User: What is the target?

Advisor: It is a DUF5753 domain-containing protein from Deinococcus, possibly just one domain of it. The site is mostly helical, with a hydrophobic patch bordered by acidic side chains.

User: Here is the target sequence: MGWRIFATAEIRDSHATLYLTPQQTVCLRAKAGEALLLDRAYATVEDAIMDAAVQPQLPQPLYDALLDAVERRSHAEAEELRWTPQWPDDS

The starting binder is this nanobody: QVQLQESGGGLVQAGGSLRLSCAVSGSIIGIRLMGWYRQAPGKQREFVASITSKGLTMYRDSVKGRFTISRDNAKNTVYLQMNSLKPEDTAVYYCNAYIKDPDSGGEYKNYWGQGTQVTVSS

This is the structural model for those sequences.
């Protein structure tokens, strides 16, 4: 059982990915080019989104795009999570 | 100038209810997200509940089923109905909003209220 992408967002050279781990945790990873902006684990998607909302290192346009993606995911009530067999990585 | 004003805090017996309100005043273009955080003495601030402009509600697991967040868009006000209160809910509750206003350069910014004390006695 691998991890799954719940939501992802990209603005210019920055991106953020919110994903579910096999251990029932949630990870949020955000990068600007090669620079790591945020890489944190949470118990729930809600915890991740609301922690990210107050992180000064996360560009506000990127956060806004991520929140839009989460809202699309939540409004797609029957949509299944995309399963990904490998952990997202920049290298 | 954007300001957030909380009201509705106070002292209540365990098992009781309170309704918190947070009104946004000032010139605003839009509110993307409003919600509540809380901080007990000696503890870190923690997320409680939030609602987005599209109506997605989010809750900390420990309050699901007991707390209900709602909004009145005409009044730029968010409410937190807190039922079945427990001593562990005792904290200062802070309103937070992610707001775009004319003075922010066209980007959303986080605004915070001053906090309102909720005390749940056993």

How do they meet?

Advisor: Every structure and outcome here comes from a predictive model, not from measurement. With each chain numbered sequentially, the binder's L33, Y37, F47 and S50 surround target M50, while its R32 pairs with target D68 and E71. Each trial is compared with the incumbent, the best design so far.

User: Trial 1 is K54R in CDR2, where the lysine forms a salt bridge with target E71. What happens?

Advisor: The mutation is predicted to be strongly deleterious. The model finds no reliable pose, so contacts cannot explain why keeping the charge is insufficient.

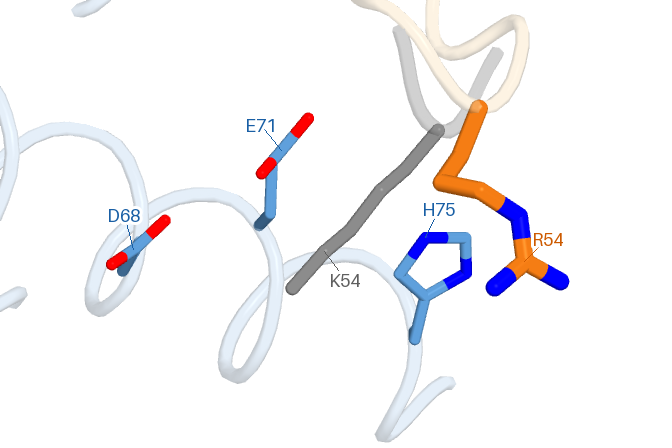
K54R overlaid on the earlier pose near target D68, E71 and H75, with the old side chain gray, the new orange and target residues blue. Only one of the repeated predictions is pictured each time, with dashes for its possible hydrogen bonds; the discussion ignores those that don't recur across predictions.

User: Trial 2 combines L33R in CDR1 and K109R in CDR3. L33 rests against target M50, and K109 grazes target Q60.

Advisor: The pair is superior by the score and becomes the incumbent. R33 keeps M50 and adds a hydrogen bond to target Y63, which may help, though the mutations are not separated here. R109 makes no lasting contact, and binder K54 loses its salt bridge.

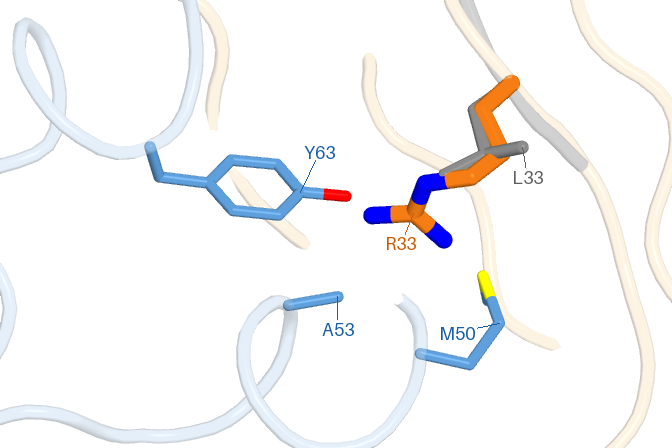
L33R near target M50, A53 and Y63, with the old binder overlaid on the new pose.

User: Trial 3 makes T52E and Y108L. T52 hydrogen-bonds to target E71, while Y108 brushes target Q60 and D64.

Advisor: This variant is far less likely to bind, by the model, and has no dependable pose. Repulsion between the new glutamate and E71 is plausible, but Y108L may contribute.

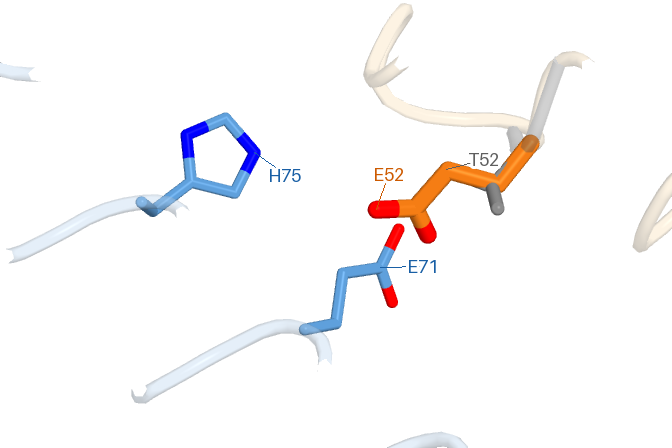
T52E overlaid on the earlier pose, near target E71 and H75.

User: Trial 4 is I51Q, at a CDR2 position with no stable target contact.

Advisor: It is predicted to be beneficial and joins the incumbent. Q51 makes no stable contact either, and binder K64 loses a salt bridge to target E46, so the contacts leave the gain unexplained.

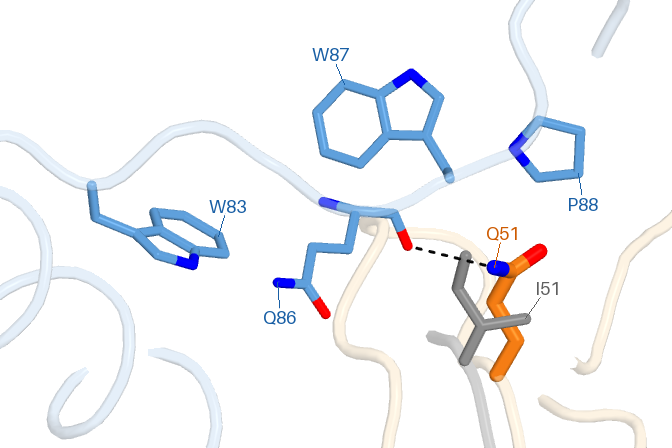
I51Q with target W83, Q86, W87 and P88.

User: Trial 5 pairs R33S with E107T. R33 contacts target M50 and Y63, and E107 lies against target Q60.

Advisor: The result is inferior by the score. S33 only grazes target W87 and T107 only grazes Q60, although binder Y98 gains a hydrogen bond to Q60. Both shorter side chains probably give up useful packing.

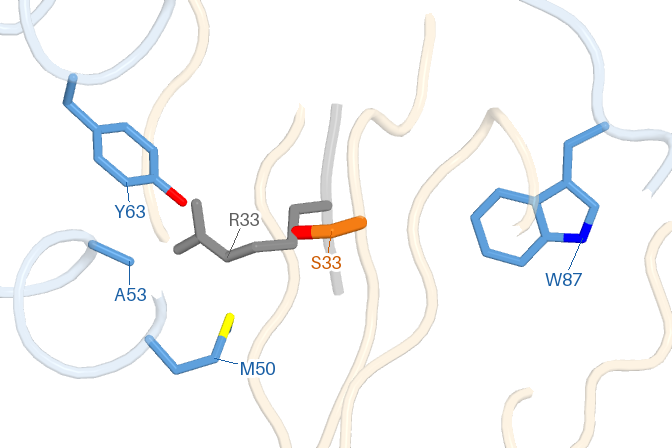
R33S with target M50, A53, Y63 and W87.

User: Trial 6 tries R33L and K54R, where R33 holds target M50 and Y63 and K54 leans on target E71.

Advisor: The model rates this less likely to bind. L33 keeps M50 and R54 keeps E71, but the hydrogen bond to Y63 disappears, which may be the cost.

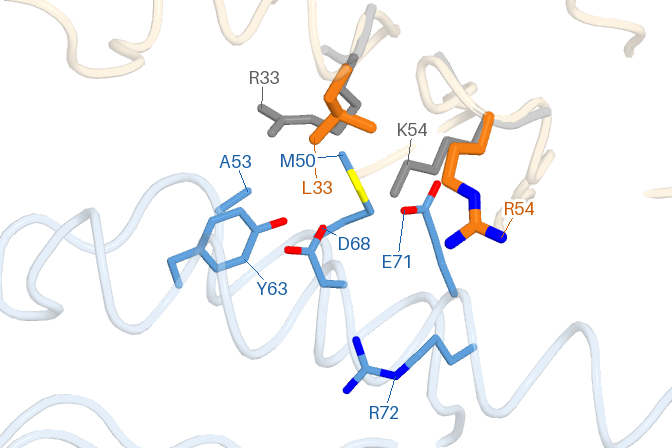
K54R and R33L with target M50, Y63, D68 and E71.

User: Trial 7 joins R33L, at that same M50 and Y63 contact, to T57I in CDR2, where the threonine has no regular target partner.

Advisor: Together they are predicted to be strongly deleterious. L33 merely skims target Y63 and L67, and I57 finds no partner. Losing hold of M50 may contribute.

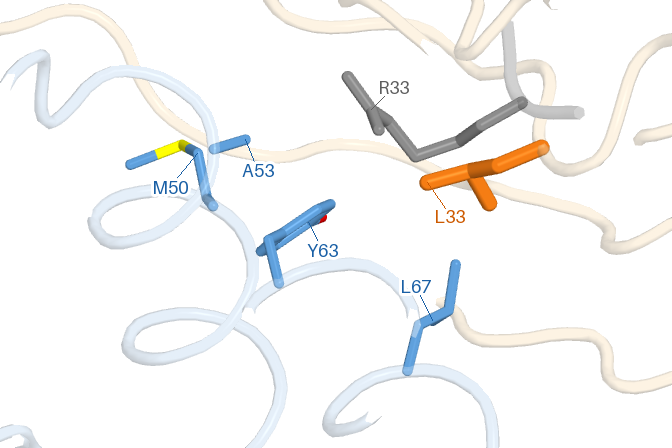
R33L with target M50, A53, Y63 and L67.

User: Trial 8 is Y98R in CDR3. The tyrosine sits against target Y63 and D64 and hydrogen-bonds to D64.

Advisor: By the score, it is far inferior. Yet R98 touches Y63, hydrogen-bonds to target Q60 and forms a salt bridge with D64. Those favorable-looking contacts do not explain the drop; perhaps R98 sits poorly alongside binder R33.

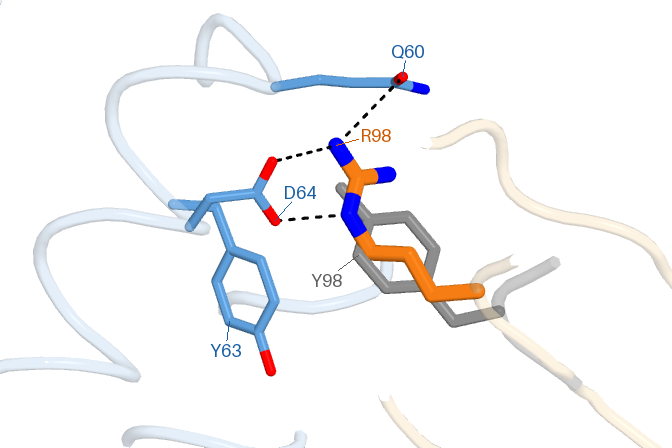
Y98R with target Q60, Y63 and D64.

User: Trial 9 combines K54R and Y98R, replacing the residues against target E71 and against target Y63 and D64.

Advisor: The combination is predicted to be deleterious, though less so than Y98R alone. R54 forms salt bridges with target D68 and E71, possibly compensating in part. R98 engages target Q60 and D64, while binder R33 loses its bond to Y63.

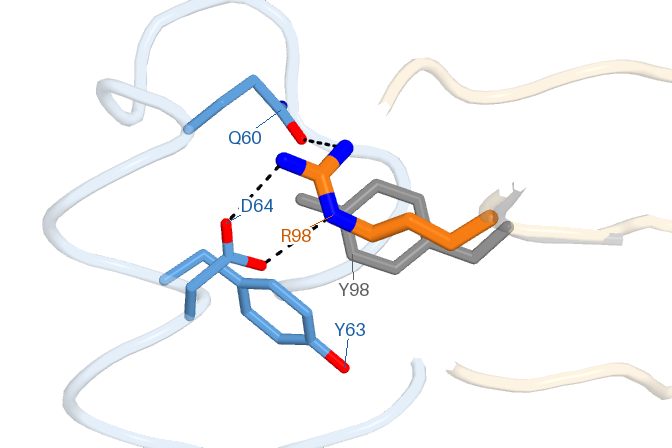
Y98R with target Q60, Y63 and D64.

User: Trial 10 is R33L alone, replacing the arginine on target M50 and Y63.

Advisor: Binding is much less likely, by the model. L33 retains only M50, suggesting that the hydrogen bond to Y63 matters in this incumbent. Trial 6 falls less far, so K54R seems to cushion this loss too.

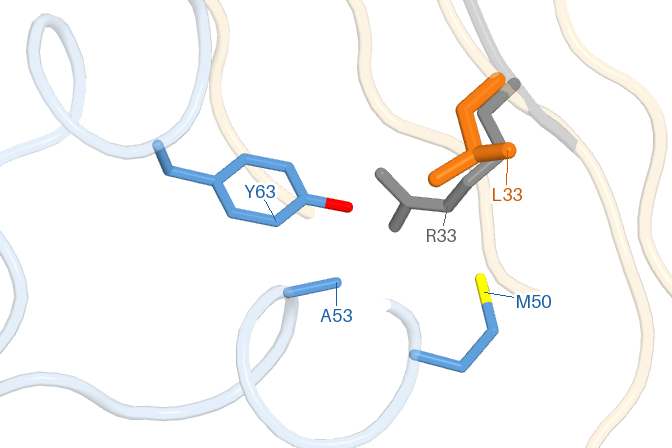
R33L with target M50, A53 and Y63.

User: Trial 11 is S50L in CDR2. The binder's serine nestles against target M50.

Advisor: This is predicted to be strongly deleterious, and no convincing pose emerges. Leucine suits methionine chemically, but there may be too little room for it.

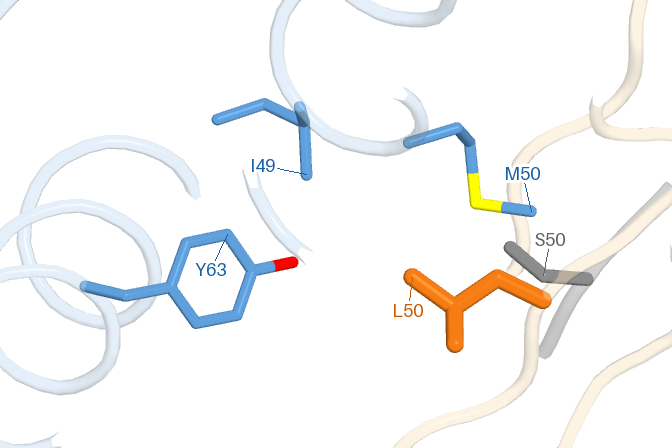
S50L with target I49, M50 and Y63.

User: Trial 12 has R33L and M58F. R33 meets target M50 and Y63, and M58 covers target E46, I49 and M50.

Advisor: The score places it far below the incumbent. F58 additionally reaches target L67 and V70, while L33 keeps only M50 and binder Y98 loses its packing on target D64. R33L alone also falls steeply, so the ring cannot be blamed, but it offers no rescue.

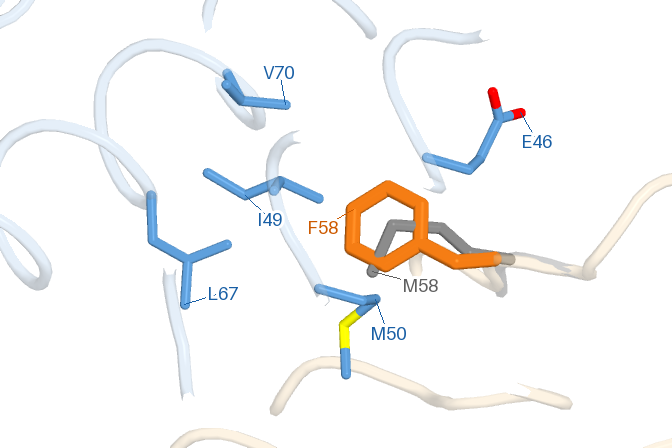
M58F with target E46, I49, M50, L67 and V70.

User: Trial 13 combines R33L and Y98R. R33 touches target M50 and Y63, and Y98 touches target Y63 and D64.

Advisor: The pair is predicted to be beneficial and becomes the incumbent, although each mutation alone is strongly deleterious in the model. L33 now spans M50 and target L67. R98 rests on Y63, pairs with D64, and hydrogen-bonds to target Q60 and the backbone of target A53. The two positions appear coupled: one arginine near Y63 seems preferable to two or none.

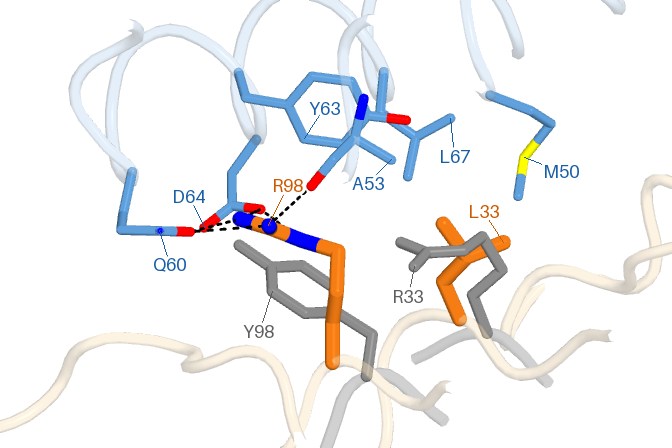
Y98R and R33L with target M50, A53, Q60, Y63, D64 and L67.

User: Trial 14 makes Y59K and Y108V. Y59 in CDR2 brushes target E46, and Y108 now lies on target D64.

Advisor: The variant is far inferior by the score, and the pose moves. K59 still only brushes E46, V108 has no lasting contact, and binder E107 leaves target P61. Losing the ring may loosen CDR3, though neither mutation is tested alone.

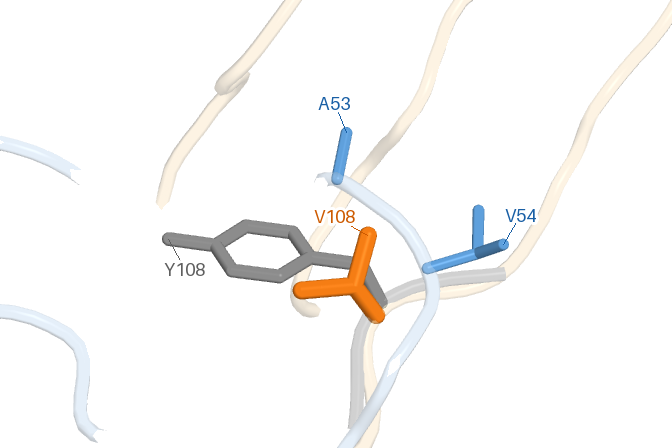
Y108V near target A53 and V54, with the old binder overlaid on the new pose.

User: Trial 15 pairs R98N with Y108F. R98 engages target A53, Q60, Y63 and D64, and Y108 also contacts D64.

Advisor: The model finds it far less likely to bind and cannot place it reliably. Short, neutral asparagine presumably cannot replace the arginine's network, but the missing tyrosine hydroxyl could also matter.

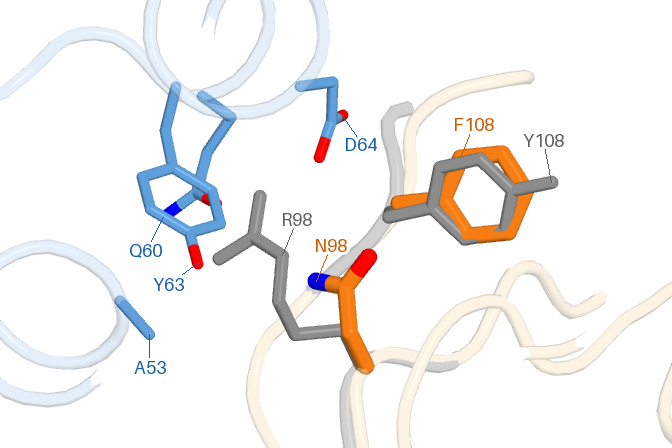
R98N and Y108F overlaid on the earlier pose, near target A53, Q60, Y63 and D64.

User: Trial 16 is L33S with S50Y. Both binder residues touch target M50, and L33 also touches target L67.

Advisor: These mutations are predicted to be strongly deleterious. Y50 keeps M50 and hydrogen-bonds to target Y63, but S33 loses contact, the pose shifts, and binder R98 releases the backbone of target A53. Crowding at binder position 50 would fit trial 11, though L33S may share responsibility.

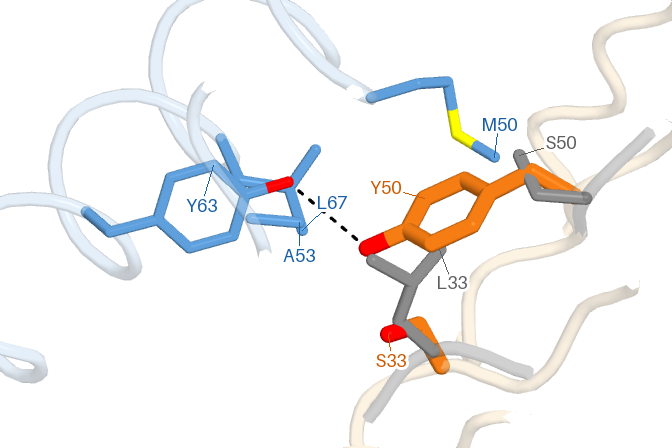
S50Y and L33S with target M50, A53, Y63 and L67.

User: Which design is best overall?

Advisor: The trial 13 design is far superior to the start by the score, with a moderately confident predicted interface. It carries I51Q, Y98R and K109R, with position 33 back to leucine.

Its sequence is: QVQLQESGGGLVQAGGSLRLSCAVSGSIIGIRLMGWYRQAPGKQREFVASQTSKGLTMYRDSVKGRFTISRDNAKNTVYLQMNSLKPEDTAVYYCNARIKDPDSGGEYRNYWGQGTQVTVSS

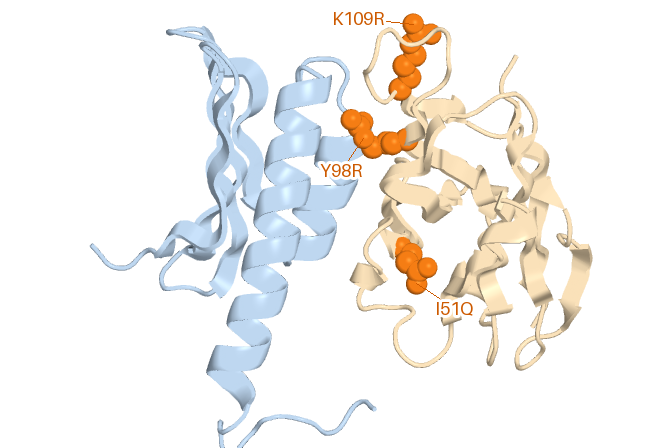
The final complex, with the target pale blue, the binder pale orange and side chains that differ from the start as orange spheres.

User: What does this target want from a binder?

Advisor: The predictions favor hydrophobic cover over target M50, V54 and L67, supplied by binder L33, Y37, F47, M58 and W112, with a small serine at binder position 50. Along the acidic edge, they favor binder R32 pairing with target D68 and E71, binder T52 hydrogen-bonding to E71, and binder R98 reaching target A53, Q60 and D64, provided position 33 is leucine.

They disfavor bulk at binder position 50 and arginine at both 33 and 98. Serine at 33, an acid at 52 and replacements for Y108 also fare poorly, though only tested alongside other mutations. Extra contacts alone do not ensure better predicted binding, so positions that share target residues are best judged together.